Mutating a nanobody against a DUF1993 protein

The target is a DUF1993 domain-containing protein from Alphaproteobacteria.

Target sequence: MTFTNMLGTLDHLVSKAIDARMTDDVLVEKLTDDMFPLELQFRVALNQVLLALNQVGGKSVPLEETPYRSLAEIRQRISVVRAHVDHAEPIEWADAEATVDLKLPNGVRFLMSSEEDIRDWIMPNFYFHVTMAYALLRNAGLAIGKMDFIPHMDRHKVPPAK

Starting nanobody (both chains are numbered sequentially): QVKLEESGGGLVQAGGSLRLSCAASGSTISTYLVGWFRQAPGKEREFVADIYPSDDITYYADSVKGRFTIYRDNYKNTVYLQMNSLKPEDTAVYYCNARYVLFDIGYWGQGTQVTVSS

Predicted complex (target, then binder):
């Protein structure tokens, strides 16, 4: 269910931008000139889900390597990744002790269990880029708040007393 | 370890041209978002141009649009900045920055001086 929450946040943010009729020009916005534009913030976040599927989900799905040109395209690509998650075997967590060998381009290497990879690498990297996307959208005028970052919390909401 | 080496700077008269090179070693540059930045004495570092991995989509600062062109040669593992119609205000140290897009891990070169005389 972790991936469902992650994809749900991505879909919710892009859907709010579409519903607010933001133009695709927002996709080139950066917080600073040496940081990723909004398009890439979304794409790198989505790639953390795909990376996790390939590292601990037994998949060999390609990463999202082509820049997104529209908000509608981003939403469509989220649906494609959701389909991969929905067809994944429910045992992706069953081998929590399996080793993940993560090698960075600078020669740094991490050896982790599958549980540690998701907890310590995948989730923090995902939410880093989602936070950047949230900030860029809000800076561009989208009416969003903290609950739009954690929309899955709605399923835990206690109904009002009658 | 990824290492970036800038070259091609020098002294040139206004209206002239230079081509800067950013040669990468230790990794394949085609998987990076690569940009050129510049810093004149006493000023903040400013964006000049960048080029996306894969589709080679490019962006330019307004001050250089139409005069500068960024492009990639994956075979040589190098990103270039062609600078035409140079002006004295283009005088700066030019830095290459490369950020690995999968994890947003960035590297800076040490810079190359460009001096444009009147």

All structures, and all gains or losses of binding, are computed rather than measured.

Problem. Binder Leu33 in CDR1 rests against target Phe36, and Asp50 in CDR2 forms a salt bridge with target Lys30. Is the p.Leu33Met/p.Asp50Lys variant predicted to be a poorer binder than the starting sequence?

Solution. Yes, far poorer, so the start remains the parent sequence. No reliable complex emerges. Lys50 would face another positive charge, a plausible cause, though Met33 may contribute.

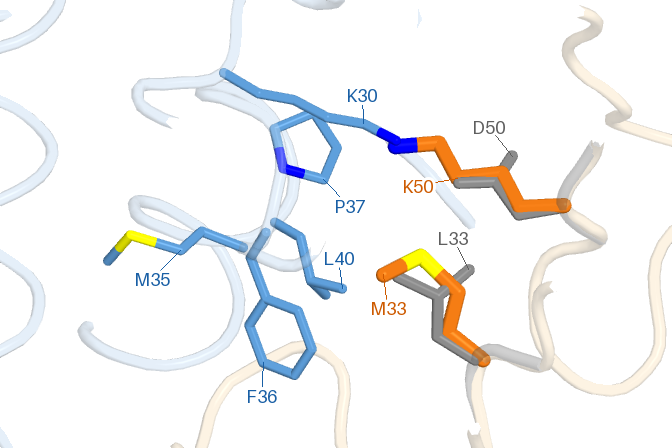
p.Leu33Met/p.Asp50Lys overlaid on the parent's pose near target Lys30 and Phe36, with old side chains gray, new ones orange and target residues blue. Each close-up shows one of several predicted models, with close polar atoms joined by dashes; the description keeps to bonds found in a majority of the models.

Problem. In CDR3, Arg99 hydrogen-bonds to the backbone of target Asp34 and Met35 and also contacts Phe36, while Tyr107 lies against target Asn106. Is p.Arg99Ile/p.Tyr107Gln harmful or helpful?

Solution. Helpful, by prediction, and this becomes the parent sequence. Ile99 keeps only the Phe36 contact, and Gln107 just grazes Asn106. Binder Gln1 and Ile105 now reach that asparagine. A compact hydrophobic side chain may suit the Phe36 ring better than arginine, but neither mutation is tested alone.

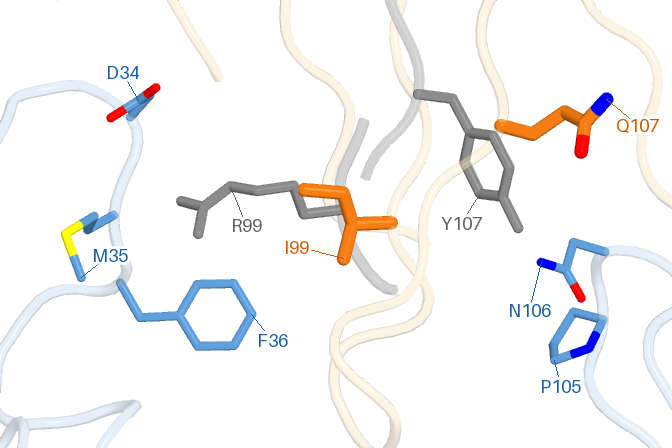
p.Arg99Ile/p.Tyr107Gln beside target Asp34, Met35, Phe36 and Asn106.

Problem. Tyr52 in CDR2 touches target Pro37 and Leu40. In CDR3, Phe103 nestles against target Leu102, Leu104, Pro105 and Trp121, while Gly106 has no consistent partner. Tell me if p.Tyr52Ser/p.Phe103Gln/p.Gly106Tyr compromises predicted binding.

Solution. Yes, severely, and the parent stays. The variant cannot be placed with confidence. Polar glutamine is probably a poor substitute for phenylalanine in so hydrophobic a patch, though the other mutations could also matter.

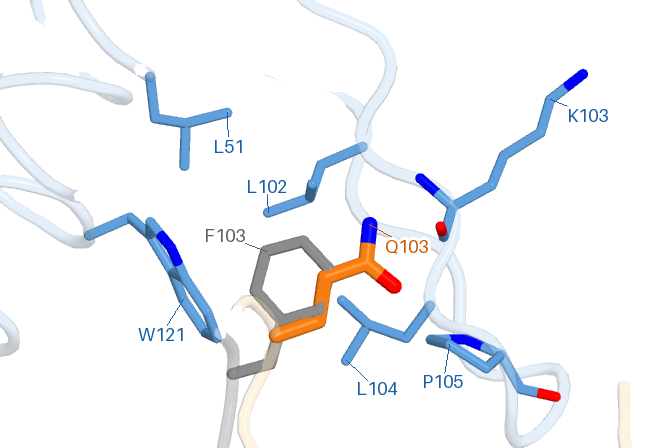
p.Phe103Gln overlaid on the parent's pose among target Leu102, Leu104, Pro105 and Trp121.

Problem. Tyr32 in CDR1 contacts target Pro105. Asp55 in CDR2 touches target Pro67 and pairs with Arg69, and Gln107 brushes target Asn106. Would swapping the parent for p.Tyr32Phe/p.Asp55Gly/p.Gln107Tyr improve our hit?

Solution. Yes, a predicted improvement, and all three mutations carry forward. Phe32 and Gly55 make no lasting contact, but the restored Tyr107 lies against target Pro105 and Asn106 and hydrogen-bonds to their backbone. Binder Tyr52 gains a hydrogen bond to target Glu39. These additions may outweigh the lost salt bridge.

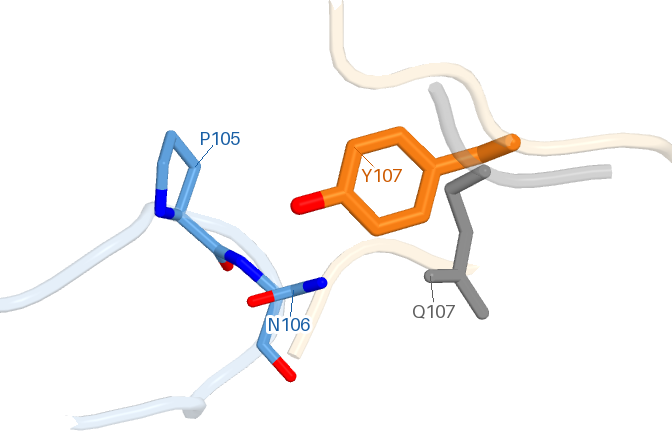
p.Gln107Tyr beside target Pro105 and Asn106.

Problem. In CDR3, Tyr100 leans on target Pro105, and Ile105 on target Leu104 and Asn106. Would you kindly say whether p.Tyr100Glu/p.Ile105Ala should bind more tightly or more loosely than the parent?

Solution. Much more loosely, in the model, so the parent stands. Glu100 still reaches Pro105, but Ala105 loses Leu104 and scarcely meets Asn106. Both mutations remove nonpolar surface from beside this target segment, which likely explains the drop.

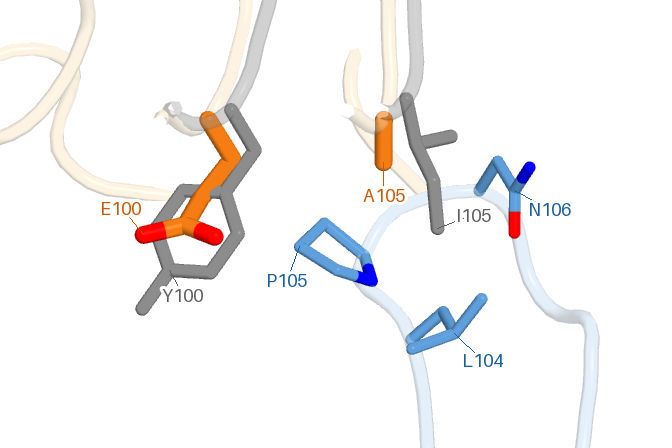
p.Tyr100Glu/p.Ile105Ala beside target Leu104, Pro105 and Asn106.

Problem. Thr31 in CDR1 has no regular contact, and Asp50 still pairs with target Lys30. Can p.Thr31Lys/p.Asp50Ser be regarded as beneficial for engaging the target?

Solution. Yes, it is predicted to be beneficial and becomes the parent sequence. Lys31 forms a salt bridge with target Glu65, while Ser50 only skims Lys30. Binder Val2 gains a backbone hydrogen bond with target Pro105. The old charge pair appears dispensable here, perhaps because the new one compensates.

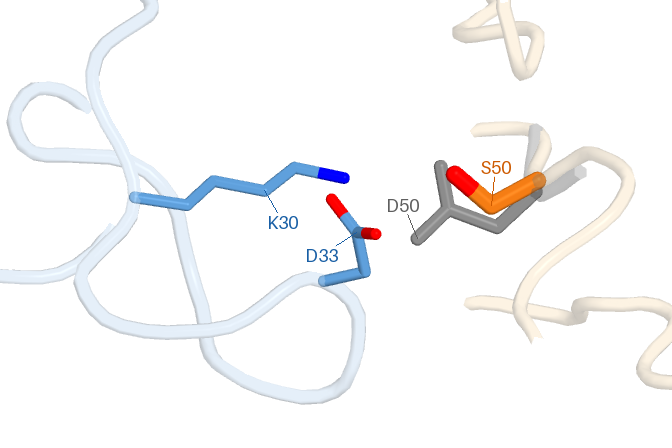
p.Asp50Ser near target Lys30 and Asp33.

Problem. Ile99 sits against target Phe36, and Tyr107 against target Pro105 and Asn106. Is p.Ile99Met/p.Tyr107Thr a poorer binder than the parent?

Solution. Yes, far poorer by prediction, and it is dropped. Met99 retains Phe36, but Thr107 loses its hold and binder Val2 no longer lies against Pro105. Losing the ring may matter, though an earlier variant improved while giving it up, so methionine could share the blame.

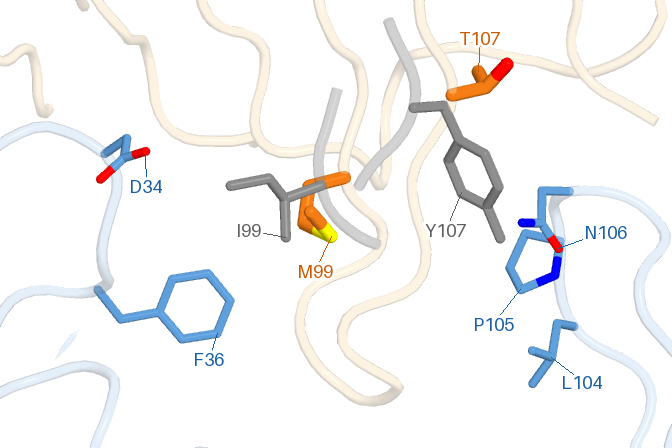
p.Ile99Met/p.Tyr107Thr near target Phe36, Pro105 and Asn106.

Problem. Tyr100 touches target Pro105. Binder Leu102 in CDR3 contacts target Leu51 and Leu63, and its backbone hydrogen-bonds to target Gln48. Is p.Tyr100Asp/p.Leu102Glu harmful or helpful?

Solution. Very harmful, the prediction suggests, so the parent is kept. No convincing arrangement is found. Carboxylates prefer water, and placing them against proline and leucines is probably costly.

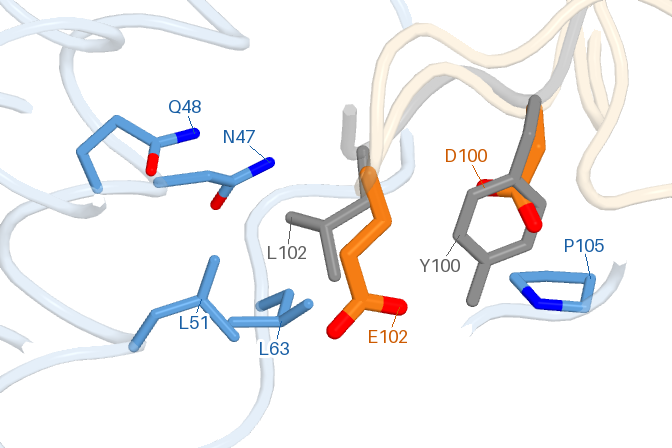
p.Tyr100Asp/p.Leu102Glu near target Gln48, Leu51, Leu63 and Pro105.

Problem. Tyr52 now contacts target Pro37 and Pro67 and hydrogen-bonds to Glu39, while Tyr107 covers target Pro105 and Asn106. Tell me if p.Tyr52Trp/p.Tyr107Ser compromises binding.

Solution. Yes, predicted binding suffers badly, and the parent remains. The binding geometry becomes uncertain. Tryptophan is bulkier and lacks the hydroxyl that presumably serves Glu39, while serine offers little surface to Pro105. Either could be responsible.

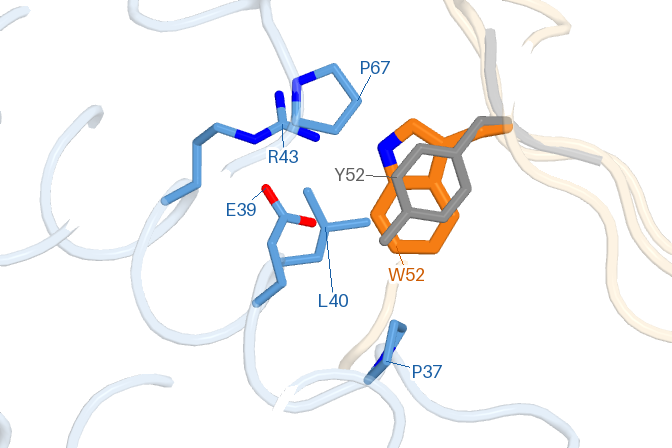
p.Tyr52Trp overlaid on the parent's pose near target Pro37, Glu39 and Pro67.

Problem. Ile99 contacts target Phe36, and Ile105 contacts target Leu104. Would replacing the parent with p.Ile99Ala/p.Ile105Thr improve our hit?

Solution. No, it is a large predicted setback and is not adopted. The model settles on no trustworthy complex. Both replacements are smaller and less hydrophobic, probably leaving these nonpolar target residues poorly covered.

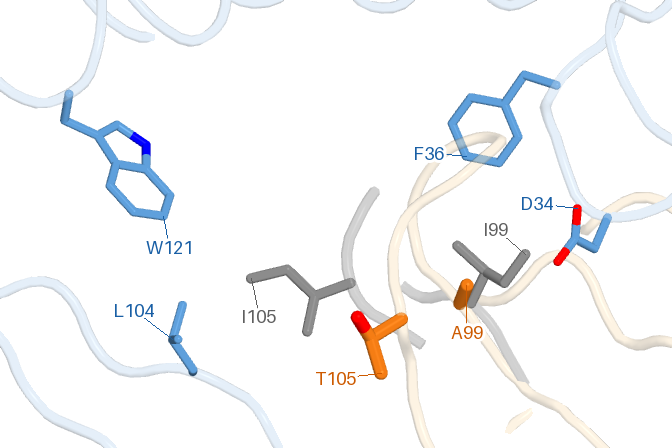
p.Ile99Ala/p.Ile105Thr overlaid on the parent's pose near target Phe36 and Leu104.

Problem. In the current parent, Phe32 meets target Pro105, and Leu33 meets target Phe36. Could you tell me whether p.Phe32Tyr/p.Leu33Ser binds more tightly or more loosely?

Solution. Far more loosely, as modelled, so the parent holds. Its position on the target is unresolved. Earlier parents accommodated Tyr32, which makes the loss of leucine's hydrophobic contact the likelier cause.

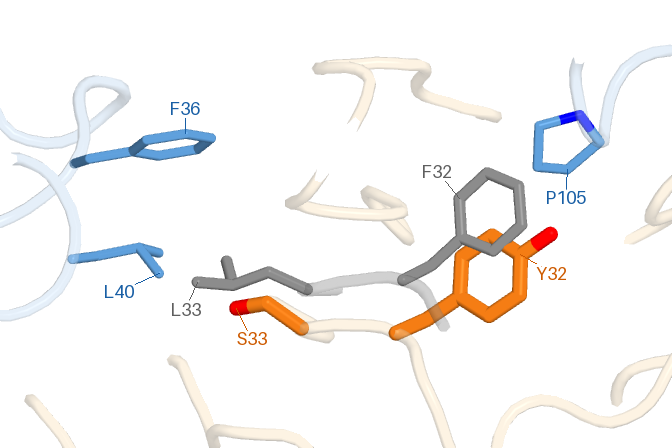
p.Phe32Tyr/p.Leu33Ser near target Phe36, Leu40 and Pro105.

Problem. Ser50 lightly touches target Lys30, and Tyr100 rests against target Pro105. Can p.Ser50Thr/p.Tyr100Glu be considered beneficial?

Solution. No, it is predicted to be strongly detrimental and is set aside. Both new residues keep the same partners, but binder Phe32 loses Pro105 and Val2 loses its hydrogen bond there. Glu100 also featured in an earlier decline, suggesting that an acid unsettles this cluster.

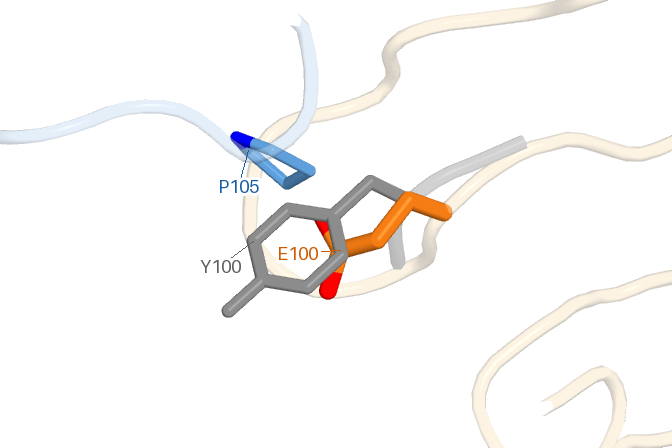
p.Tyr100Glu beside target Pro105.

Problem. Asp56 in CDR2 has no persistent target contact, whereas Tyr100 has Pro105. Is p.Asp56Val/p.Tyr100Val a poorer binder than the parent?

Solution. Yes, it is expected to be much poorer, and the parent continues. No dependable complex is predicted. Valine is uncharged, so position 100 may need a broad ring as well as nonpolar character. Contacts say little about the part Val56 plays.

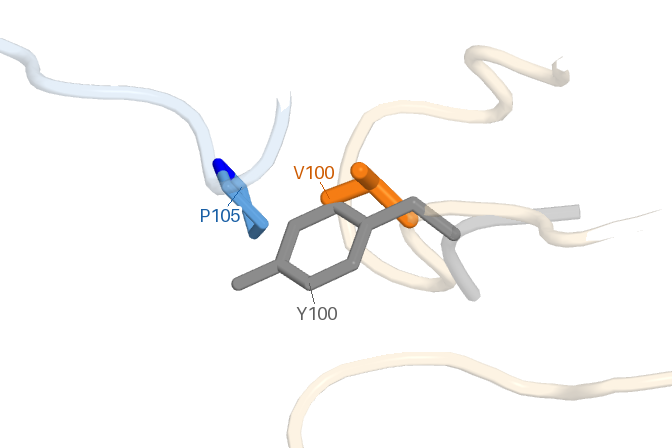
p.Tyr100Val beside target Pro105.

Problem. Ser27 in CDR1 grazes target Pro105, Tyr59 in CDR2 spans target Val28, Lys30 and Pro37, and Asp104 in CDR3 contacts target Phe36 and His129. Is p.Ser27Asp/p.Tyr59Val/p.Asp104Thr harmful or helpful?

Solution. Markedly harmful, by computation, leaving the parent unchanged. The placement is unreliable. Valine probably cannot match tyrosine's reach, and threonine removes a charge near histidine, but the three effects cannot be separated.

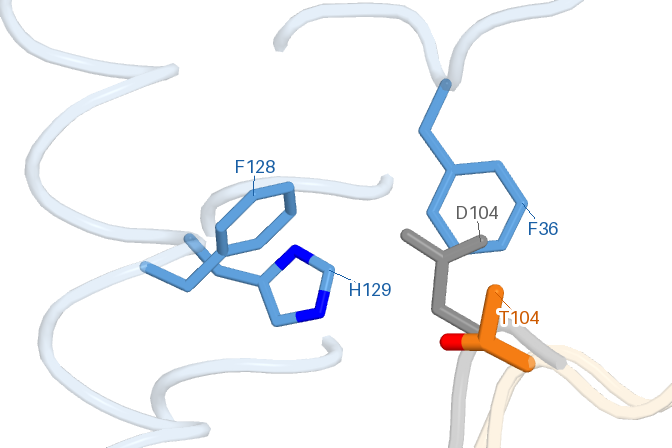
p.Asp104Thr near target Phe36, Phe128 and His129.

Problem. Tyr59 lies across target Val28, Lys30 and Pro37, and Val101 in CDR3 fits against target Phe36 and Leu40. Tell me if p.Tyr59Trp/p.Val101Ser compromises binding.

Solution. Yes, predicted binding falls sharply, so the parent is retained. No clear binding mode appears. Serine would put a hydroxyl against hydrophobic side chains, and tryptophan may crowd its site.

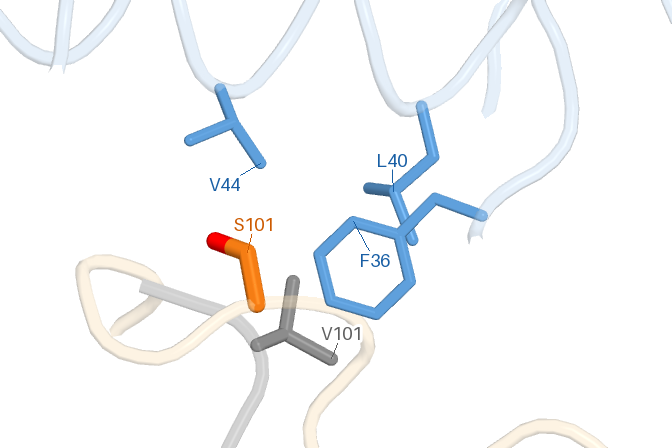
p.Val101Ser near target Phe36, Leu40 and Val44.

Problem. Phe32 contacts target Pro105, and Ile57 in CDR2 contacts target Pro67. Would exchanging the parent for p.Phe32Arg/p.Ile57Ala improve our hit?

Solution. No, the prediction is a major setback, and the parent stays. The complex is poorly defined. One proline would face a charge and the other a much shorter side chain, both plausibly weakening the fit.

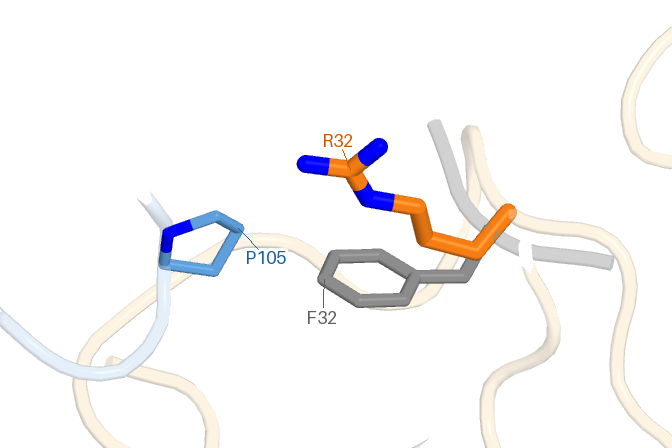
p.Phe32Arg overlaid on the parent's pose beside target Pro105.

The best design overall carries p.Thr31Lys/p.Tyr32Phe/p.Asp50Ser/p.Asp55Gly/p.Arg99Ile, with Tyr107 restored. It is predicted to bind far better than the start, through a confidently modelled interface.

Final sequence: QVKLEESGGGLVQAGGSLRLSCAASGSTISKFLVGWFRQAPGKEREFVASIYPSGDITYYADSVKGRFTIYRDNYKNTVYLQMNSLKPEDTAVYYCNAIYVLFDIGYWGQGTQVTVSS

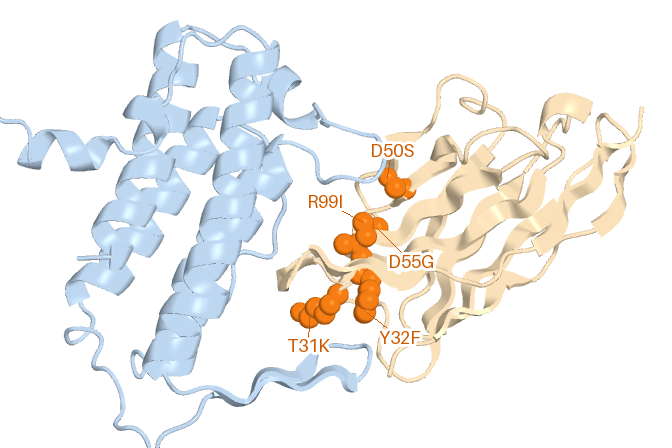
The final complex, with the target pale blue, the binder pale orange and side chains that differ from the start shown as orange spheres.

The predictions favor hydrophobic coverage of this target, although mutations always came in groups, so individual preferences are inferred. Binder Leu33, Ile99 and Val101 surround target Phe36. Binder Leu102 meets target Leu51 and Leu63, while Phe103 and Ile105 cover target Leu104, with Phe103 also reaching Trp121. Aromatic rings at binder positions 32, 100 and 107 suit target Pro105, and Tyr52, Ile57 and Tyr59 serve the surface around target Pro37 and Pro67.

The favored polar partners are binder Lys31 for target Glu65, Tyr52 for target Glu39 and Asp104 near target His129, with a small serine at position 50. The predictions argue against acids at binder positions 100 and 102, positive charges at 32 and 50, tryptophan at 52 and 59, and smaller or more polar replacements for the hydrophobic contacts.